An aspartate stood out among the leucines of a helix in the target, a bacterial coiled coil domain-containing protein. The binder was an antibody Fv, and its starting design reached this aspartate with both chains. All the structures and binding outcomes described here came from computation, and none was measured.

Target sequence: MGKKEDYVEKLATQLKLFGTRLDELKMRTENEAQEHKTRLLREISDLNAKRLDAQLNLHRLKETSGEVWETLVTGMDKAWGEMKDALHEVGEKFRQPR

Starting design, with each chain numbered sequentially: VH: QVQLQQSRAELARPGASVKMSCKASGYTFTVAFIQWVKQRPGQALEWIGYIILGAGYTKNNQKFKDKATLTADKSSSTAYMQLSSLTSDDSAVYYCARIQRGLAYWGQGTTLTVSS VL: DIVLTQSPAILSVTPGDSVSLSCRASQSVDSFLHWYQQRSHESPRLLITYAYNLVSGIPSRFSGNGSGTDFTLNINSVETEDFGMYFCQQVYGDTLTFGGGTKLEIK

Computed backbone of the complex, before any changes:
């Protein structure tokens, strides 16, 4: 199987899992105080927009090849890394200080 | 802070060509989607196409395939649009816009007037 | 091309009213639809991405919903600064088309 098809399938799966994690975090906000809940929901919404951007860009990537493809993959990998880091940081904000 | 600065208003004769610019500033980014939009006075927004600055990849509305040519200079983070074979129908405000990561930045618009 | 039909073309309201603006696509665009506001002589301003994601800095009185072909922009308790044009744009298809717009004006 080609490297392009493997990349697309892998990232599509990871974006689906990312979306599932955002849904879980959204549900957990119900256990938070109102101002903290409002702030967390905004951050989750921002991450969801980034996930949808990535899905759209992945769809557009399928139409490219060669050096254009390689350039777009490099940018997508960077964006994905930033998204994973941001998701982790948001998840950490649910831990209550003692 | 991200900004899109567009080139100055243009006045052109029918049959001529013009080239507009859209300079992105305020952050570094390896890939950016810059779309171009036409709006005639009192009318709806009309999508012309987009260019991916880092890759030079373009996608054009078929309606503008022979009218608009999208290019970029990645060293200056500037997108360009050339309009050819101008007619009075090309008189409009032209916007560049970047929509990425849930954010949108619109240029201030470049007004093109085509008159005989 | 995917055609977006916005209704009504003109919506006249009094400040404080709550309103809903419709955008209907000729074929499914999933959730890949954006909403814009454009005041007279200004560039468009993004309000909502992907049907329902409120853009940072946009007042919470704005909200969006829908998927597939039927989309709604809601404005709860319209304020005087909200008058102007509203456009939807789909970003699913090969051509990223806009709707014809809804003018929100003071009654």
């Amino acid at each position: 199987m080609g490297k392009k098809e493997d990349y697309v399938e892998k990232l599509a799966t990871q974006l689906k899992l990312f979306g599932t994690r955002l849904d879980e975090l959204k549900m957990r906000t119900e256990n938070e105080a109102q101002e903290h809940k409002t702030r967390l929901l905004r951050e989750i919404s921002d991450l969801n927009a980034k996930r949808l951007d990535a899905q759209l860009n992945l769809h557009r990537l399928k139409e490219t090849s060669g050096e254009v493809w390689e350039t777009l993959v490099t940018g997508m990998d960077k964006a994905w890394g930033e998204m994973k880091d941001a998701l982790h940081e948001v998840g950490e904000k649910f831990r209550q200080p003692r | 802070q991200v900004q899109l600065q567009q080139s100055r208003a243009e006045l052109a004769r029918p049959g001529a060509s013009v080239k507009m610019s859209c300079k992105a500033s305020g952050y570094t980014f390896t890939v950016a989607f810059i779309q171009w939009v036409k709006q005639r006075p009192g009318q709806a927004l009309e999508w012309i196409g987009y260019i991916i600055l880092g890759a030079g990849y373009t996608k054009n509305n078929q309606k503008f395939k022979d009218k608009a040519t999208l290019t970029a200079d990645k060293s200056s983070s500037t997108a360009y649009m050339q309009l050819s074979s101008l007619t009075s129908d090309d008189s409009a405000v032209y916007y560049c816009a970047r929509i990425q990561r849930g954010l949108a930045y619109w240029g201030q618009g470049t007004t093109l007037t085509v008159s005989s | 091309d995917i055609v977006l039909t916005q209704s009504p073309a003109i919506l006249s309201v009094t400040p404080g009213d709550s309103v809903s603006l419709s955008c209907r696509a000729s074929q499914s665009v999933d959730s890949f639809l954006h909403w814009y506001q454009q005041r007279s002589h200004e560039s468009p301003r993004l309000l909502i991405t992907y049907a329902y994601n409120l853009v940072s800095g946009i007042p919470s009185r704005f909200s969006g919903n829908g998927s597939g072909t039927d989309f709604t922009l809601n404005i709860n308790s319209v304020e005087t600064e909200d008058f102007g044009m509203y456009f939807c744009q789909q970003v699913y298809g090969d051509t990223l088309t806009f709707g014809g717009g809804t003018k929100l004006e003071i009654k």

The aspartate, target Asp53, made hydrogen bonds with light-chain Tyr50 and the backbone of heavy-chain Arg101, whose side chain formed a salt bridge with target Glu82. Light-chain residues covered target Leu52 and Leu56, while the heavy-chain CDR-H2 loop lay against target Thr64, Val68, Thr71 and Leu72.

## Candidate 1: a methyl group in CDR-H3

Heavy-chain Gly102Ala was predicted to be advantageous and replaced the starting design as the best so far. The glycine had grazed target Asp53, and the alanine only grazed target Ala49, so direct contact explained little. Elsewhere, heavy-chain Val31 reached target Gly75 and heavy-chain Gln100 hydrogen-bonded to target Asn57, although the salt bridge to target Glu82 was lost. Alanine restricts a backbone more than glycine does and may have steadied the loop.

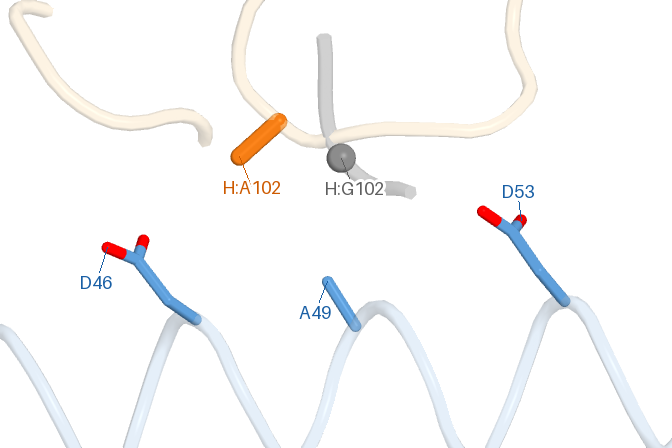
Heavy-chain Gly102Ala near target Asp46, Ala49 and Asp53, with the old side chain in gray, the new one in orange and target residues in blue. The close-ups each come from a single predicted structure, whose polar contacts are dashed; the text follows the consensus of the predictions, so the two can differ.

## Candidate 2: a longer branch in CDR-H1

Heavy-chain Val31Ile was predicted to be tolerated, with no clear change, and was not retained. Valine had rested on target Gly75, and isoleucine extended to target Leu72 and Met76 as well. A glycine leaves a hollow on a helix that suits an aliphatic side chain, but wider coverage of this patch brought no evident benefit by itself.

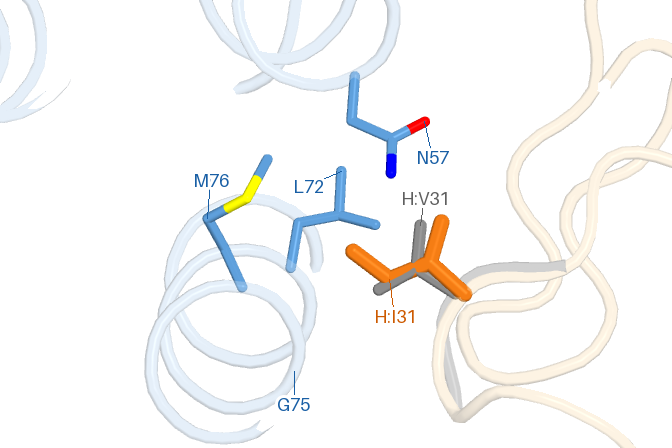
Heavy-chain Val31Ile with target Asn57, Leu72, Gly75 and Met76.

## Candidate 3: aromatic residues in both chains

Heavy-chain Tyr27Asn/Phe29Tyr with light-chain Phe32Ala/Tyr50His was predicted to be damaging, and the set was dropped. Light-chain Phe32 had covered target Gln55, Leu56 and His59, whereas alanine reached only Leu56. Light-chain His50 preserved the tyrosine's contacts, including the hydrogen bond to target Asp53, and neither new heavy-chain residue engaged the target steadily. The lost phenyl ring was a plausible cause, though the mutations were not separated.

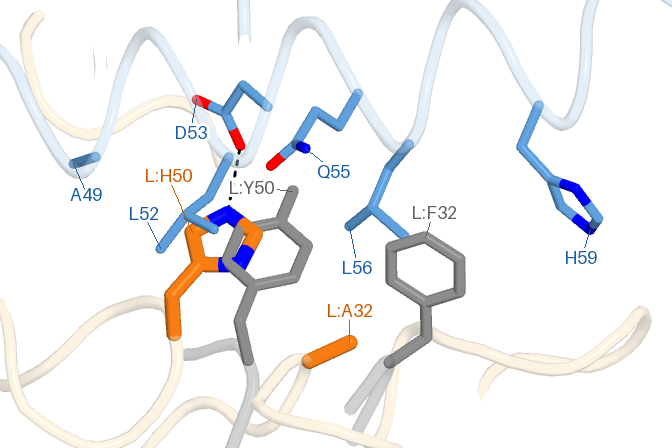
Light-chain Tyr50His/Phe32Ala with target Ala49, Leu52, Asp53, Gln55, Leu56 and His59.

## Candidate 4: two amides

Heavy-chain Gly54Asn with light-chain Leu96Gln was predicted to be tolerated, leaving the best design so far in place. Before and after mutation, the heavy-chain position only brushed target Thr71, and the light-chain position only brushed target Arg60. Both seemed peripheral enough to accept a polar group without putting it to use.

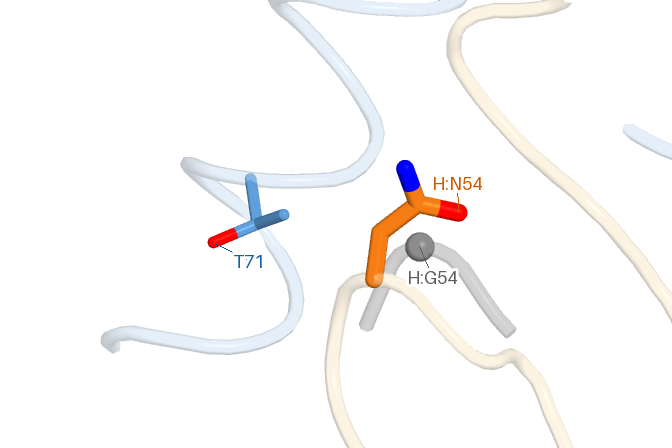
Heavy-chain Gly54Asn beside target Thr71.

## Candidate 5: CDR-H1, CDR-L1 and CDR-L2

The combination of heavy-chain Val31Ile/Phe33Tyr and light-chain Ser31Glu/Asn53Thr was predicted to be advantageous, and all four mutations were carried forward. Heavy-chain Tyr33 stayed against target Arg60, as the phenylalanine had, and its hydroxyl allowed a new hydrogen bond to target Asn57. Heavy-chain Ile31 added target Leu72 to its contact with Gly75.

Light-chain Glu31, like the serine, had no stable partner. Light-chain Thr53 gave up the asparagine's hydrogen bond to target Asn48 and only skimmed target Ser45 and Ala49. Since Val31Ile had been neutral alone, the gain probably involved the other mutations, but it could not be assigned to one.

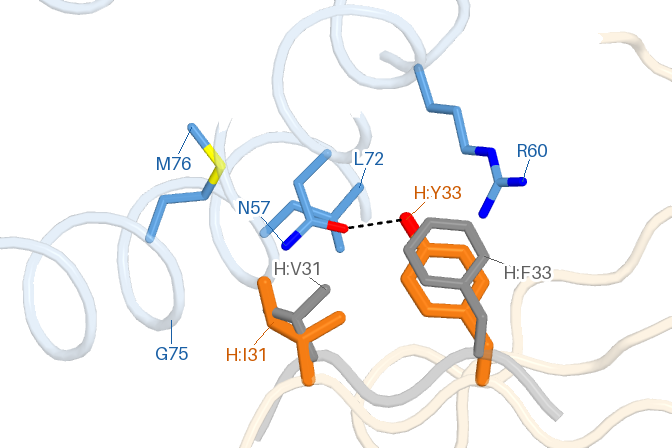
Heavy-chain Val31Ile/Phe33Tyr with target Asn57, Arg60, Leu72, Gly75 and Met76.

## Candidate 6: around the aspartate

For heavy-chain Ala102Phe with light-chain Tyr50Lys/Thr53Ile/Val91Pro, the predicted effect was severely damaging, and none was kept. The complex could not be modelled reliably, so only the old contacts were informative. Light-chain Tyr50 had covered target Ala49 and Leu52 and hydrogen-bonded to Asp53. Light-chain Val91 had touched target Leu56 and made a backbone hydrogen bond to Arg60. The other two positions had contributed little direct contact.

Lysine might pair with an aspartate but lacks a flat ring, proline constrains the backbone, and phenylalanine needs far more room than alanine. Any of these could have disrupted the fit.

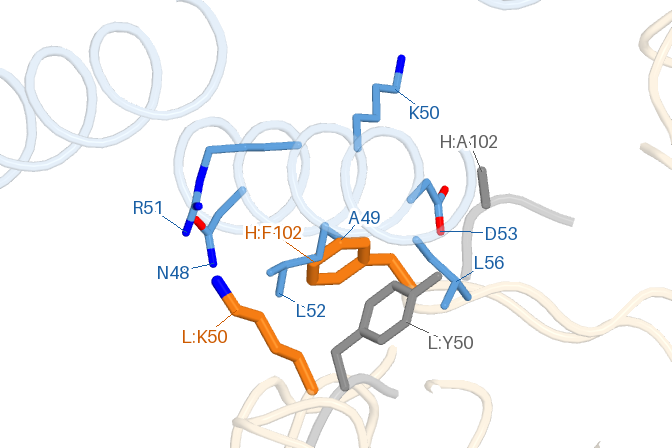
Light-chain Tyr50Lys and heavy-chain Ala102Phe, laid onto the earlier design's pose, near target Ala49, Lys50, Leu52, Asp53 and Leu56.

## Candidate 7: the CDR-L2 tyrosine

On its own, light-chain Tyr50Val was predicted to be severely damaging, and the tyrosine stayed. Valine still touched target Leu52 but lost target Ala49 and Asp53, including the hydrogen bond. A new hydrogen bond between heavy-chain Tyr50 and target Arg60 did not compensate. The light-chain position apparently needed a ring to span the helix surface and a polar group to meet the carboxylate, both of which histidine had also supplied in candidate 3.

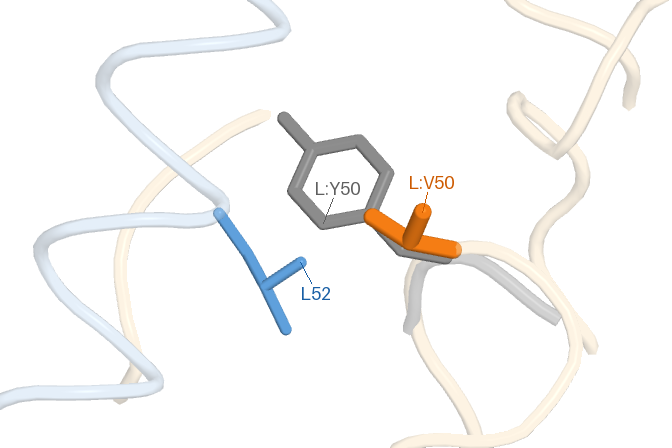
Light-chain Tyr50Val beside target Leu52, with the old binder laid onto the new pose.

## Candidate 8: CDR-H2 and CDR-L3

Heavy-chain Gly54Thr/Lys59Gln with light-chain Val91Ser/Tyr92His was predicted to be highly damaging and was discarded. No dependable binding arrangement emerged. Previously, heavy-chain Lys59 had formed a salt bridge with target Glu63, light-chain Val91 had lain against target Leu56, and light-chain Tyr92 had contacted target His59, partly through a backbone hydrogen bond. Heavy-chain Gly54 had been marginal. Glutamine removed a charge and serine removed nonpolar surface, so several losses may have added up.

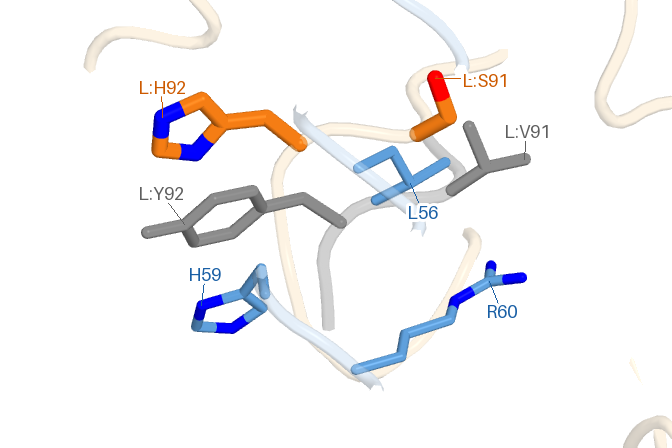
Light-chain Val91Ser/Tyr92His with target Leu56, His59 and Arg60.

## Candidate 9: one larger side chain, one smaller

Prediction marked heavy-chain Ile52Phe/Gln100Ser as damaging, and the pair was set aside. The phenylalanine kept the isoleucine's contact with target Leu72 and added Thr71. The glutamine had lightly touched target Asp53 and Asn57, and serine brushed only Asp53. These changes did not clearly explain the decline, although a rigid ring may have fitted less well than a branched chain.

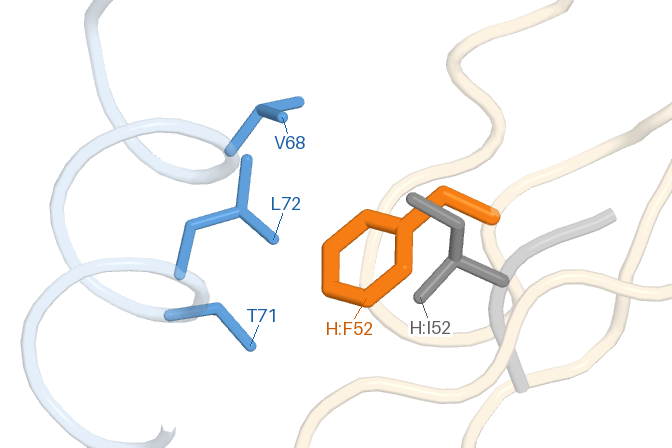
Heavy-chain Ile52Phe with target Val68, Thr71 and Leu72.

## Candidate 10: a hydroxyl in CDR-L1

Light-chain Phe32Tyr was predicted to be tolerated, with no real difference, so phenylalanine remained. Both rings lay across target Leu52 and Leu56, and the hydroxyl found no hydrogen-bonding partner on the target. The shared aromatic face was probably what suited these leucines.

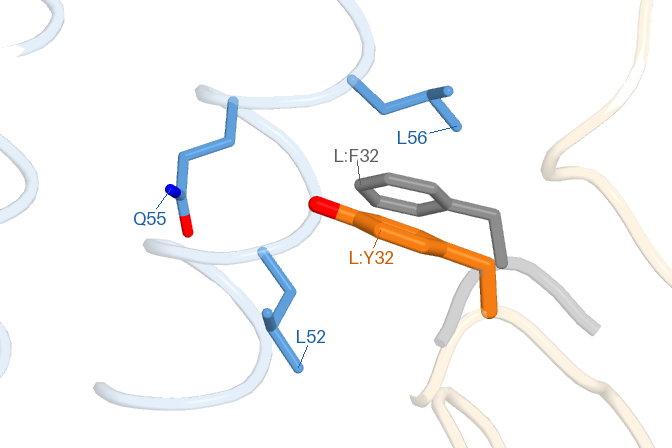
Light-chain Phe32Tyr with target Leu52, Gln55 and Leu56.

## Candidate 11: a proline and a histidine

Heavy-chain Thr30Pro/Ile99His was predicted to be advantageous and gave a new best design so far. The threonine had made no lasting contact, whereas proline settled against target Gly75 and Lys78. Heavy-chain position 99 stayed clear of the target with either residue, but nearby Arg101 regained its salt bridge with target Glu82. Proline may have offered a compact nonpolar surface while stiffening CDR-H1, and histidine may have acted indirectly on CDR-H3.

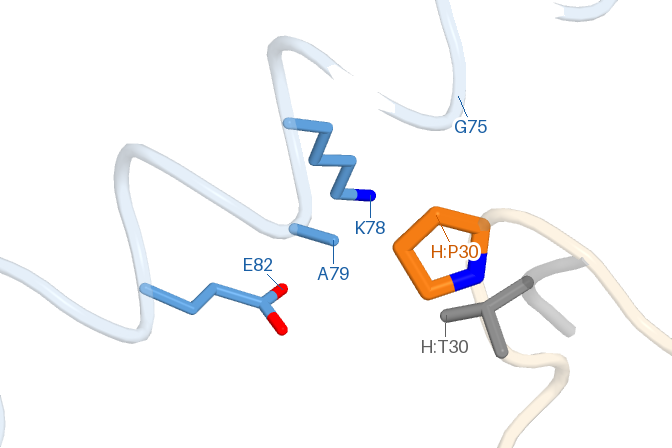
Heavy-chain Thr30Pro with target Gly75, Lys78, Ala79 and Glu82.

## Candidate 12: three reversions and a phenylalanine

Heavy-chain Pro30Thr/Ile31Phe with light-chain Glu31Ser/Thr53Asn was predicted to be strongly damaging and was not adopted. Heavy-chain Thr30 lost the proline's contacts, and heavy-chain Phe31 met target Asn57 and Leu72 in place of Leu61, Gly75 and Met76. Light-chain Glu31 and Thr53 had by then come to rest on target Leu52 and Ala49, and the reversions lost both contacts. The salt bridge to target Glu82 also disappeared. Leaving the hollow at target Gly75 was a likely cost, though only one of several.

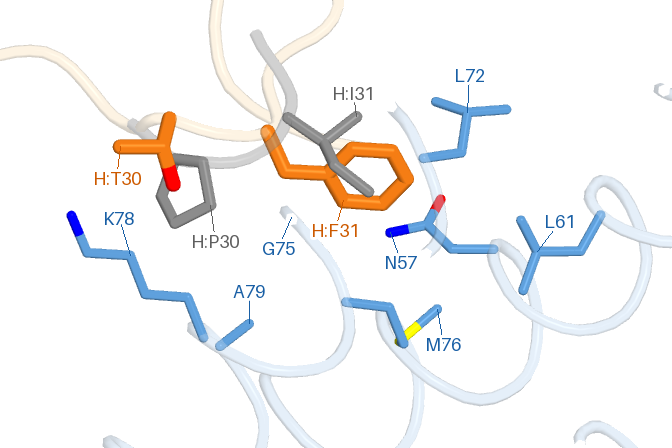
Heavy-chain Ile31Phe/Pro30Thr with target Asn57, Leu61, Leu72, Gly75, Met76, Lys78 and Ala79.

## Candidate 13: two small polar residues

The heavy-chain pair Phe29Ser/Leu103Thr was predicted to be advantageous, and both were retained. Neither position held a steady target contact before or after. Around them, heavy-chain Ile31, Ala55 and Ala102 gained contacts with target Asn57, Thr71 and Lys50, respectively, while heavy-chain Tyr33 lost its hydrogen bond to Asn57. The benefit was presumably indirect, with smaller side chains letting the loops settle differently.

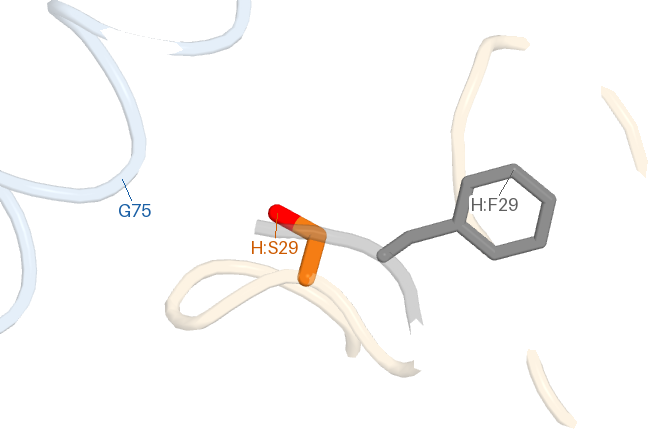
Heavy-chain Phe29Ser, shown with target Gly75.

## Candidate 14: glycine in CDR-H3

Reversing the first mutation with heavy-chain Ala102Gly was predicted to be damaging, so alanine was kept. By this stage it nestled against target Ala49, Lys50 and Asp53 and made a backbone hydrogen bond to Asp53. Glycine sustained none of these contacts. Together with candidate 1, this suggested that the methyl group helped to position the backbone as well as filling a small space.

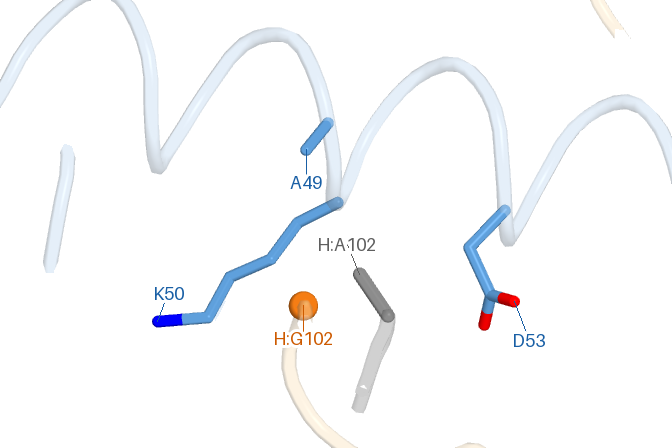
Heavy-chain Ala102Gly with target Ala49, Lys50 and Asp53.

## Candidate 15: moving a positive charge

Heavy-chain Gly54Pro/Ala55Ser/Arg101Leu/Ala102Lys was predicted to be severely damaging and was rejected. Heavy-chain Leu101 touched target Lys50 and Asp53 but could not replace the arginine's salt bridge to Glu82. Heavy-chain Lys102 abandoned the alanine's contacts and paired with target Asp46, close to the like charge of target Arg42. In CDR-H2, Pro54 had no stable contact, and Ser55 met target Val68 instead of Thr71. Heavy-chain Pro30 and Ile31 also slipped from target Gly75 and Met76, suggesting a broad displacement that the new salt bridge did not offset.

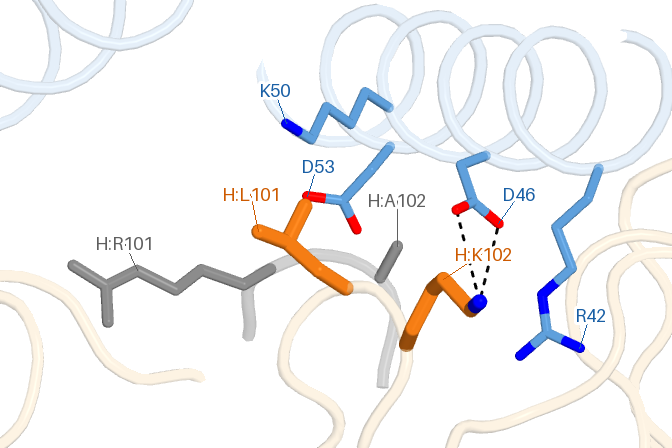
Heavy-chain Ala102Lys/Arg101Leu with target Arg42, Asp46, Lys50 and Asp53, the old binder laid onto the new pose.

## The resulting design

Candidate 13 was the best overall, with a confidently modelled interface and predicted binding far better than that of the starting design. It carried heavy-chain Phe29Ser/Thr30Pro/Val31Ile/Phe33Tyr/Ile99His/Gly102Ala/Leu103Thr and light-chain Ser31Glu/Asn53Thr.

Final design: VH: QVQLQQSRAELARPGASVKMSCKASGYTSPIAYIQWVKQRPGQALEWIGYIILGAGYTKNNQKFKDKATLTADKSSSTAYMQLSSLTSDDSAVYYCARHQRATAYWGQGTTLTVSS VL: DIVLTQSPAILSVTPGDSVSLSCRASQSVDEFLHWYQQRSHESPRLLITYAYTLVSGIPSRFSGNGSGTDFTLNINSVETEDFGMYFCQQVYGDTLTFGGGTKLEIK

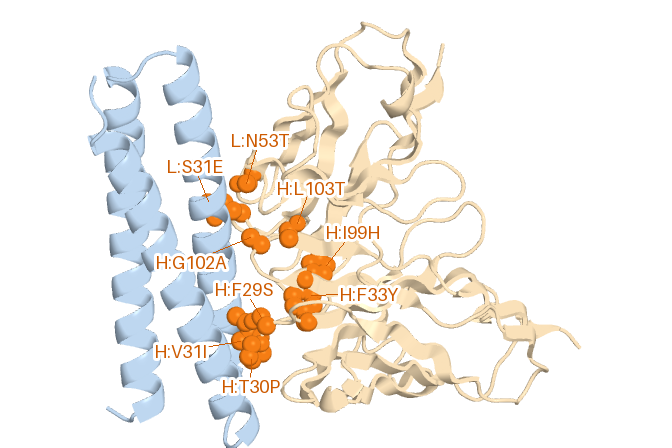
The whole final complex, with the target in pale blue, the binder in pale orange and side chains that differ from the start as orange spheres.

## What the target asked of a binder

The predictions most clearly favored two residues at target Asp53: tyrosine at light-chain position 50, with its ring and hydrogen bond, and alanine at heavy-chain position 102. Target Leu52 and Leu56 suited phenylalanine or tyrosine at light-chain position 32, with light-chain Val91 alongside. On less direct evidence, the patch around target Leu72, Gly75 and Met76 favored compact nonpolar residues, namely heavy-chain Pro30, Ile31 and Ile52, and target Glu82 suited the positive charge of heavy-chain Arg101.

The predictions argued against valine at light-chain position 50 and glycine at heavy-chain position 102. Bulky residues at heavy-chain position 102, phenylalanine at heavy-chain position 31 or 52, and replacements of light-chain Val91 also warranted caution, although they appeared only within damaging combinations.